Varying a nanobody against a Herbaspirillum head-tail joining protein

The target is a head-tail joining protein from Herbaspirillum, or possibly one domain of it. Its binding site spans helices, strands and loops, mixing hydrophobic side chains with charged ones.

Target sequence: MKLAEDLTTFFRDFGENAHWQPSTGGQALDVLVIFDNPDDLVLGDQLLVQNTSTIMYVTGSLPGLAEEEVLTINGVQWRVQQPPKAVEDGKLTVAQIIEA

Starting nanobody: QVQLQESGGGLVQAGGSLRLSCAASGRLSRFLGAGWYRQAPGKEREFVATIFGMVITKYADSVKGRFTISRDNAKNTVYLQMNSLKPEDTAVYYCAASPRFRPVDDRLAMEEPYWGQGTQVTVSS

The two are predicted to dock like this:
């Protein structure tokens, strides 16, 4: 209970809305995600980060999110590049995304 | 641009306690992660503790159970409470903070953190 409340505050303070219409159909979801968009990484790691970003979300809040799914964040469509990965003892999930 | 300034270091006897503070020049609430690292003479800088948001904490095994990281965004300050200090804890302690993250293995890490100047902690026998 307390951890769930603390995670709610975490995503409220740092999160942005991600809109996901699953490719398999069903209900579109709107979920707060932590969105790391590193547009000032134009240097030596350029090829992977120029329009590559990372999202983090509460595990299970985007059920079935997988490689090639498309999310909308701040009006921009993003494609999941790799299968999402659980971190922090499975409490949080991280996905690499690239502008679609 | 943010600057971080540590304080609260000093000389303490083994078994004692210190509380380090790290004041941020900007709004600390904009930084997803913050943490503490330390460097003893002749050694590489090593991880001590991190906090993401207010609750996602990680500690080095050598300090787990003795040190507690916290942050107070209203005061723009990150804290490290250090209890049961040992001579092996002697080092310069550095504060770090970052608005950015990445996964490393199954844990969160700060990406390209801003660093403080360091504060000396000396634990005498």

Numbering runs sequentially along each chain and follows no antibody scheme. All structures and effects on binding here are computed from predicted interfaces, not measured.

In the starting model, the binder's CDR1 and CDR2 loops meet the area around target F10. CDR3 reaches across target I34, M56 and V94, and out to the acidic D36 and E88. Each step makes one change to the baseline, the best design so far.

1. Q: True or false: with F101D in CDR3, the binder is predicted to bind less well than the baseline?

A: True, far less well. Binder F101 rests against target I34, D36, T54, I55 and M56, while the aspartate variant has no reliable pose. The change probably both strips away hydrophobic packing and sets a negative charge beside target D36. The baseline stands.

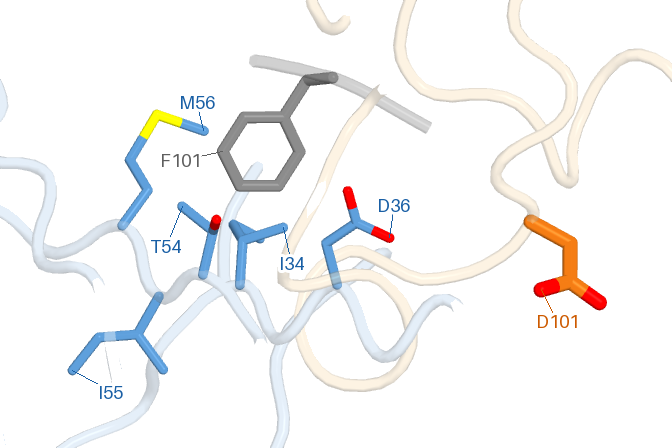
F101D, with the variant laid onto the earlier pose: old side chain gray, new one orange, and target I34, D36, T54, I55 and M56 blue. Each close-up shows one of several predicted models, with close polar atoms joined by dashes; some don't hold up in repeat predictions, and the text doesn't count them.

2. Q: Is the interaction likely to be reinforced by D106F in CDR3?

A: No, it is predicted to be undermined. Binder D106 makes a backbone-to-backbone hydrogen bond with target E88. With phenylalanine, the binder cannot be placed with confidence, perhaps because the bulky ring disturbs this stretch of loop. D106 stays.

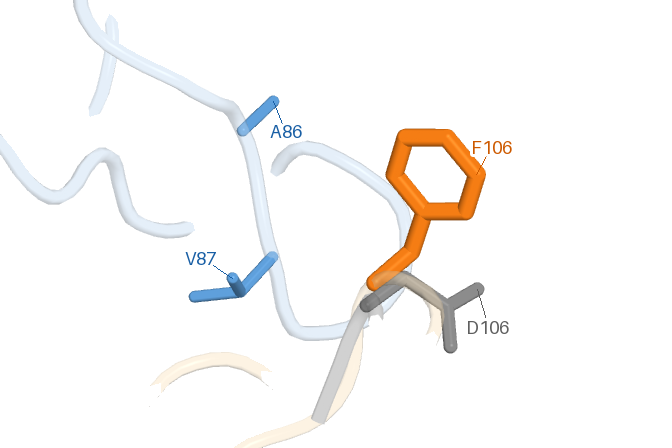
D106F beside target A86 and V87.

3. Q: Is R100T in CDR3 bad news for binding?

A: Yes, the prediction is worse. Binder R100 forms a salt bridge with target D36 and lies against P38 and L41. The threonine variant's pose is uncertain, but a short, neutral side chain presumably offers neither the reach nor the charge this spot suits. R100 stays.

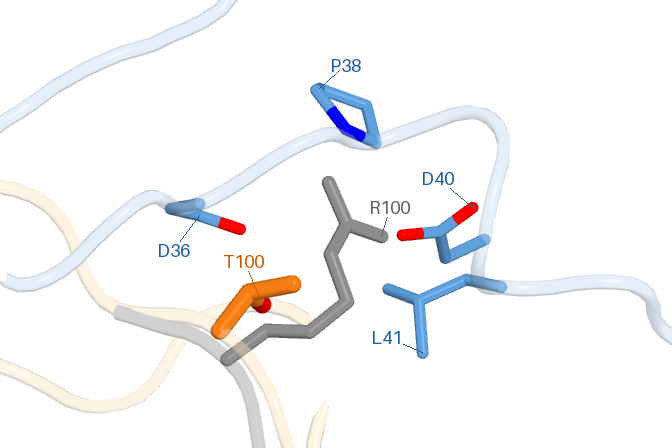
R100T with target D36, P38, D40 and L41.

4. Q: True or false: K58N in CDR2 weakens predicted binding?

A: False; predicted binding is far better. Binder K58 has no consistent partner on the target, whereas N58 hydrogen-bonds to target E88. Binder I56 also gains contact with target L7. Lysine might seem the natural match for glutamate, but the shorter amide appears to fit the geometry better. K58N joins the baseline.

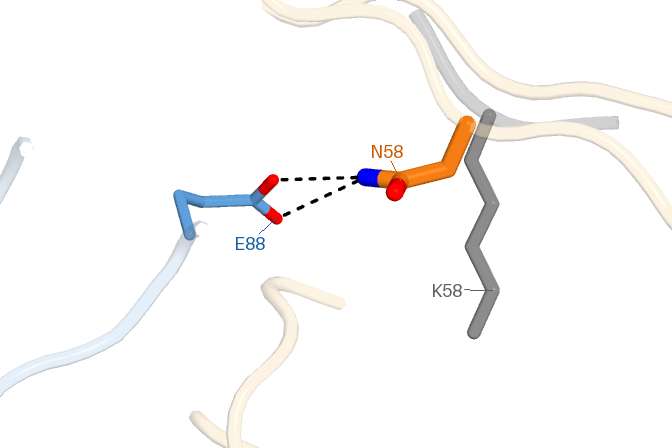
K58N beside target E88.

5. Q: Is P99S in CDR3 likely to strengthen the interaction?

A: Yes, it is predicted to. Neither proline nor serine makes steady contact with the target, so the contacts don't explain the gain. Removing proline's backbone constraint may help the neighbouring binder residues R100 and F101 settle. P99S is carried forward.

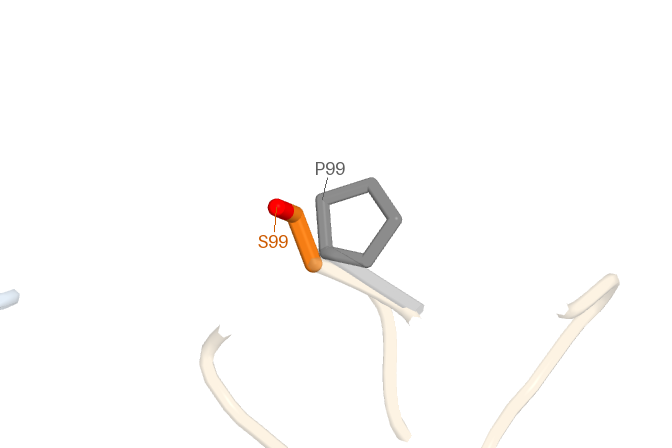
P99S, with no target residue close enough to draw.

6. Q: Does D106G spell trouble for binding?

A: No, the prediction is about the same. Glycine keeps the backbone hydrogen bond to target E88, although binder L108 loses contact with target V87. The aspartate side chain seems dispensable, which suggests that the problem in step 2 is the added ring. The baseline keeps D106.

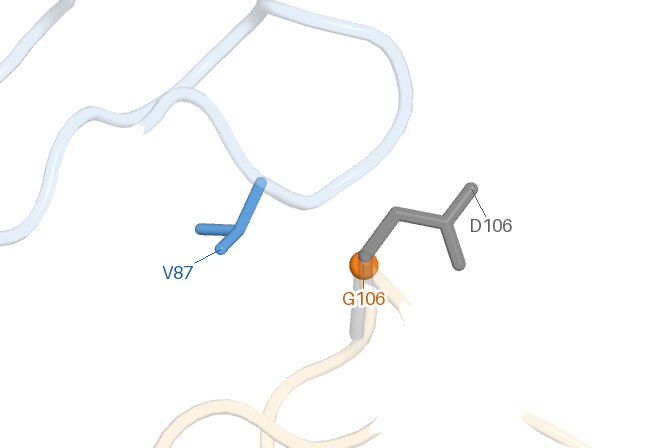
D106G beside target V87.

7. Q: True or false: with F101L, modelled binding falls below the baseline's?

A: True. In this baseline, binder F101 contacts target I34, D36, T54, M56 and V94, with a backbone hydrogen bond to D36. Leucine only grazes target D36 and M56, and binder R100 loses its packing against D36. Being hydrophobic is apparently not enough without the ring's breadth. F101 stays.

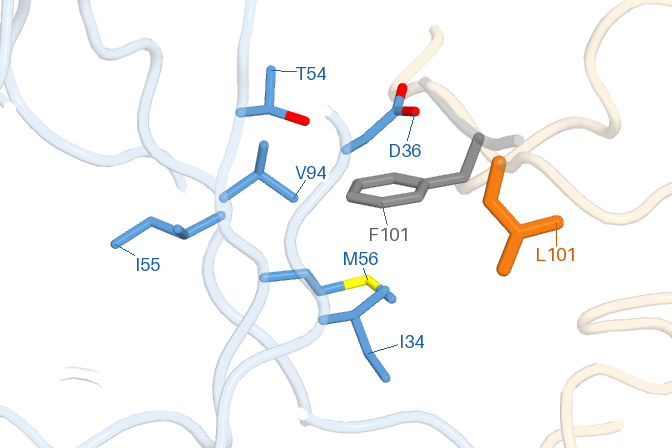
F101L among target I34, D36, T54, I55, M56 and V94.

8. Q: Is the interaction likely to be reinforced by F101V?

A: No, it is expected to weaken. Valine gives up the ring's contacts and just brushes target D36. Binder R102 gains a salt bridge to target D36 and a hydrogen bond to the backbone of target T52, but these apparently cannot replace the lost packing. The change is dropped.

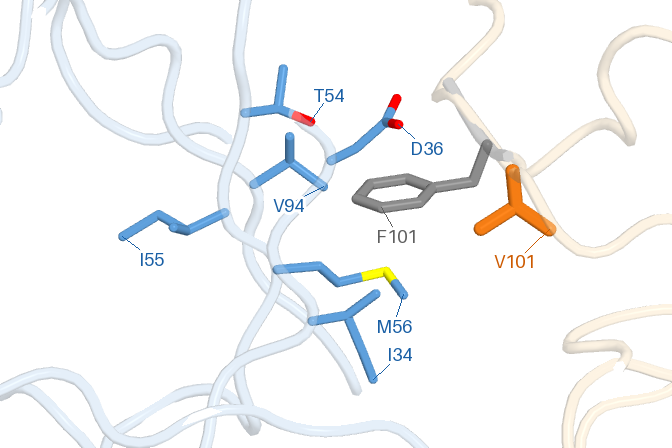
F101V among target I34, D36, T54, I55, M56 and V94.

9. Q: Is G53M in CDR2 bad news for binding?

A: Yes, computed binding is worse. Binder G53 lightly touches target F10, while methionine reaches L7, F10, M56 and L92. However, binder L32 trades target F14 and I34 for M56, and binder R107 loses a salt bridge to target E88. The added bulk seems to displace useful contacts elsewhere. G53 stays.

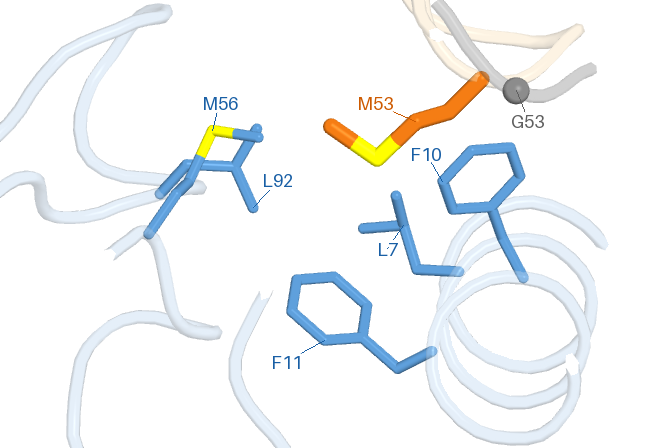
G53M with target L7, F10, F11, M56 and L92.

10. Q: True or false: D105E in CDR3 lowers predicted binding?

A: False; it is predicted to bind about as well. Binder D105 skims target K85 and V87, and glutamate makes a backbone hydrogen bond to K85. With the charge preserved, the extra length seems to matter little at this lightly engaged position. The baseline is unchanged.

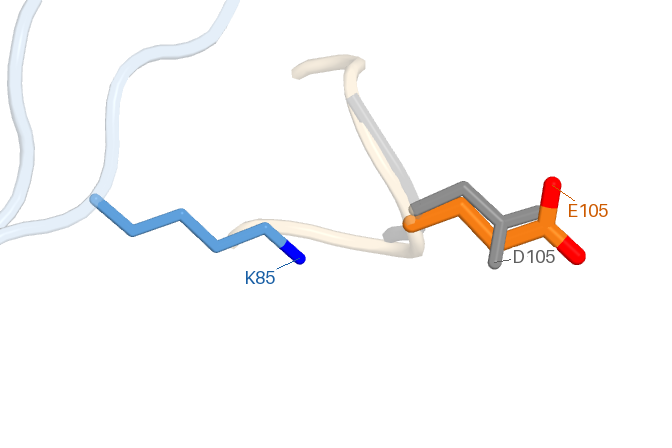
D105E beside target K85.

11. Q: Is G53V likely to strengthen the interaction?

A: No, the modelled interaction is far worse. Valine presses against target L7 and F10, while binder M54 gains target F10 and binder V55 gains L7. Yet binder L32 again loses target F14. As with methionine, there may be too little room, and valine's branching near the backbone could be harder still to accommodate. Glycine remains.

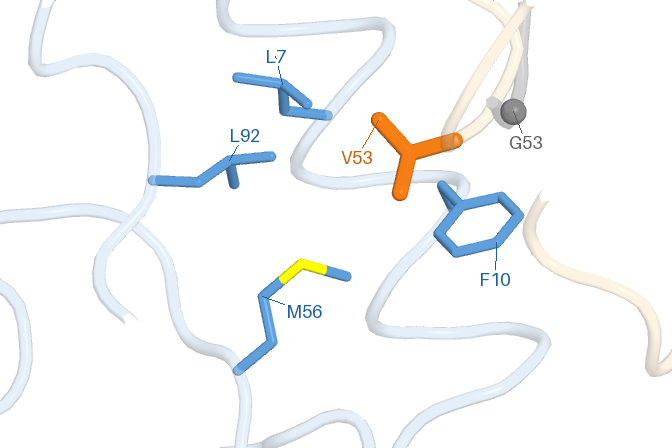
G53V with target L7, F10, M56 and L92.

12. Q: Is I56V in CDR2 bad news for the interaction?

A: Yes, predicted binding drops. Binder I56 lies against target L7, E88 and L92, but valine retains only E88. Being a single carbon smaller probably leaves it short of the target's leucines, which are natural partners for a hydrophobic side chain. I56 stays.

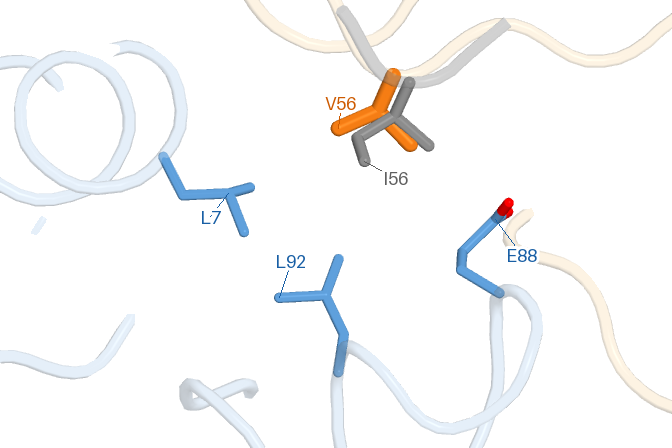
I56V with target L7, E88 and L92.

13. Q: True or false: with P103V in CDR3, the binder is expected to bind less well?

A: False; it is expected to bind better. Binder P103 contacts target V94, and valine covers both V87 and V94. Binder R107 also gains packing against target E88, while binder L108 lets go of V87. A better hydrophobic fit to the target's valines may account for the gain. P103V enters the baseline.

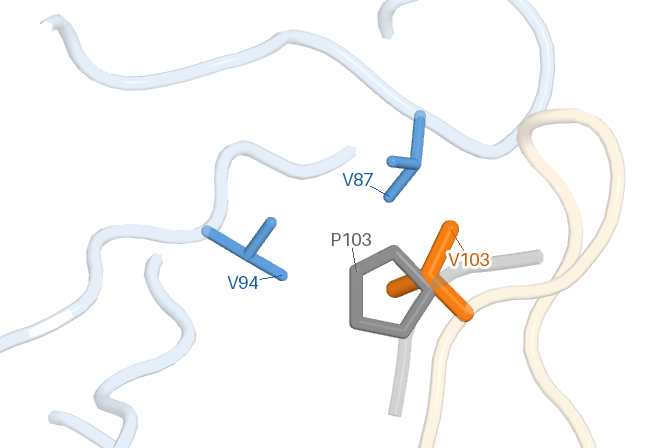
P103V beside target V87 and V94.

14. Q: Is the interaction likely to be reinforced by L32I in CDR1?

A: No, it is predicted to stay much as it is. Isoleucine meets target F10, F14 and I34 just as leucine does, and binder F52 gains packing against F10. This hydrophobic patch appears to accept either shape. The baseline keeps L32.

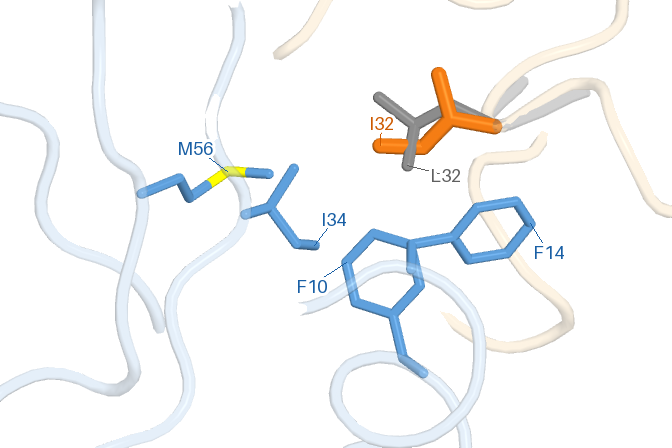
L32I with target F10, F14, I34 and M56.

15. Q: Does F31Y in CDR1 spell trouble for binding?

A: No, it is predicted to be roughly neutral. Both rings only graze target F14, so tyrosine's added hydroxyl probably has little to engage or disturb. The change is not kept.

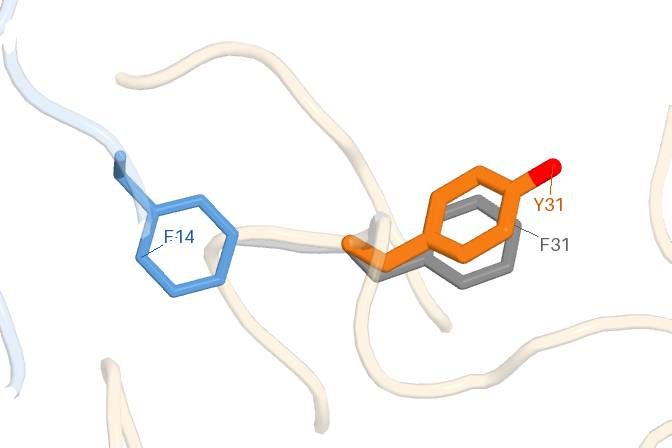
F31Y beside target F14.

16. Q: True or false: S29M in CDR1 weakens modelled binding?

A: False; modelled binding is about the same. Binder S29 brushes target F14, and methionine finds no lasting contact despite its length. Binder R30 gains contact with target D13 without evident benefit. Position 29 looks peripheral, and serine stays.

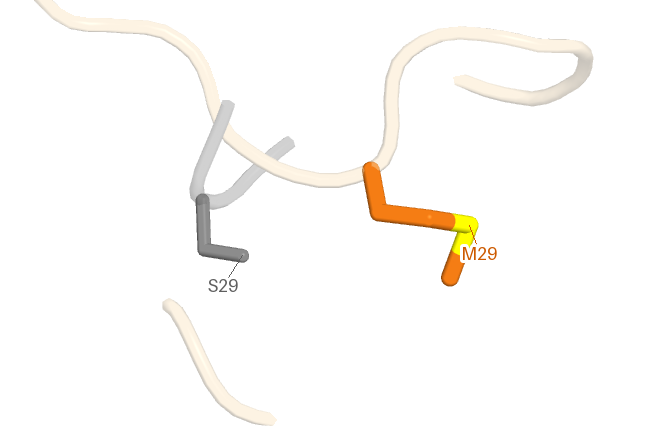
S29M, with the old binder laid onto the new pose and no target residue close enough to draw.

17. Q: Is F52Y in CDR2 likely to strengthen the interaction?

A: No, the prediction hardly moves. Like phenylalanine, tyrosine makes only glancing contact with target F10, and its hydroxyl appears to find no partner on the target. The baseline retains F52.

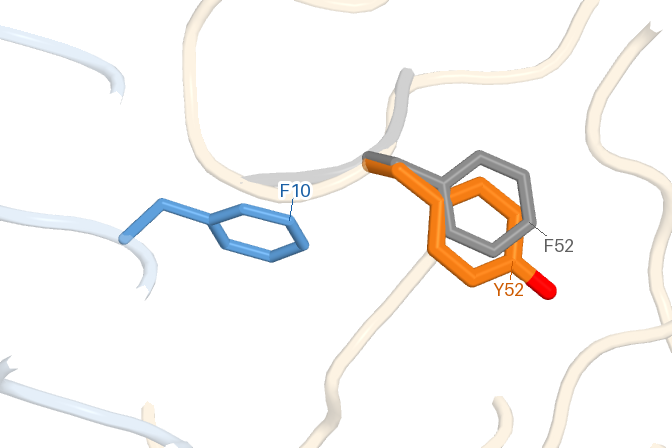
F52Y beside target F10.

18. Q: Is L32M bad news for binding?

A: Neither good nor bad, as computed. Methionine preserves the contacts with target F10, F14 and I34. Binder F52 and I56 gain packing against target F10, while I56 loses target L92 and binder R107 loses packing against target E88. These shifts may roughly cancel. L32 stays.

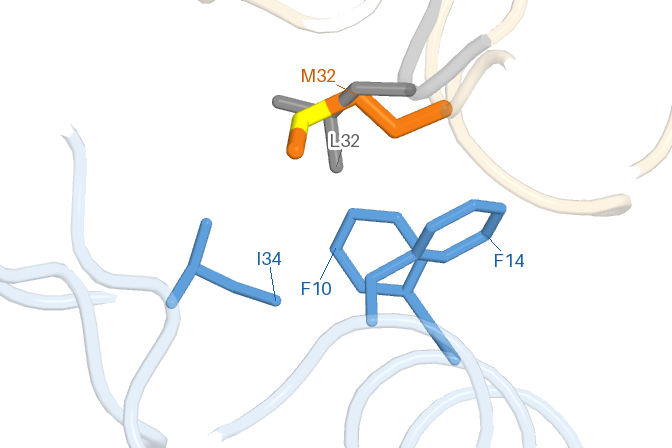
L32M with target F10, F14 and I34.

19. Q: True or false: with L108G in CDR3, predicted binding falls below the baseline's?

A: True, and by a wide margin. Binder L108 sits against target M56 and E88 and makes a backbone hydrogen bond to E88. The glycine variant has no dependable pose. Removing the side chain probably leaves a gap and loosens the backbone that supplies this bond. The change is dropped.

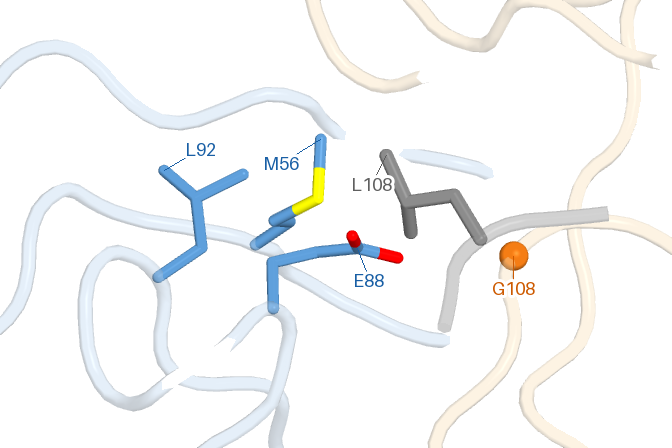
L108G with target M56, E88 and L92.

The best design overall is the one from step 13. It carries K58N, P99S and P103V, has a confidently modelled interface, and is predicted to bind far better than the start.

Final sequence: QVQLQESGGGLVQAGGSLRLSCAASGRLSRFLGAGWYRQAPGKEREFVATIFGMVITNYADSVKGRFTISRDNAKNTVYLQMNSLKPEDTAVYYCAASSRFRVVDDRLAMEEPYWGQGTQVTVSS

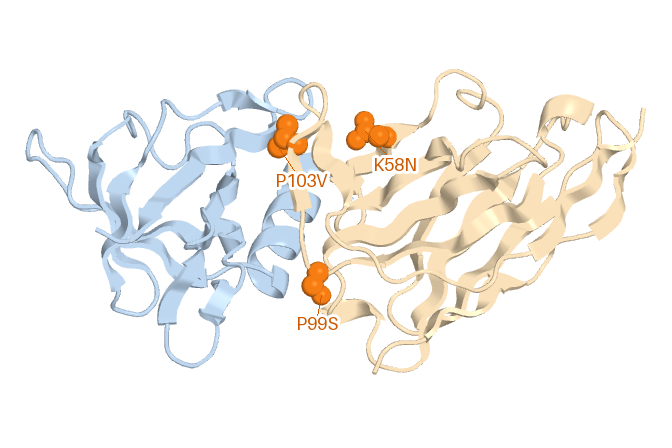
The whole final complex, with the target pale blue, the binder pale orange, and the side chains changed by K58N, P99S and P103V as orange spheres.

So what does this target want from a binder? Across its strands, the predictions favor well-fitted hydrophobic side chains: a broad aromatic ring at binder 101 over target I34 and M56, valine at binder 103 against target V87 and V94, and leucine at binder 108 against target M56. Toward the helices, they favor isoleucine at binder 56 to reach target L7 and the nearby strand's L92. Leucine, isoleucine and methionine serve about equally at binder 32, against target F10 and F14.

For the target's acidic residues, the predictions favor well-placed polar partners: binder R100 for target D36, and binder N58 for target E88. In the final model, E88 also meets the backbone of binder D106 and L108, while binder R107 forms salt bridges with both E88 and target D89. Serine is preferred to proline at binder 99, despite having no steady contact.

The predictions argue against shrinking binder residues 56, 100, 101 or 108, placing an acid at 101, adding a bulky ring at 106, or crowding position 53, where glycine does best even though larger residues touch more of the target. The changes tried at the binder's lightly engaged positions 29, 31, 52 and 105 make little predicted difference.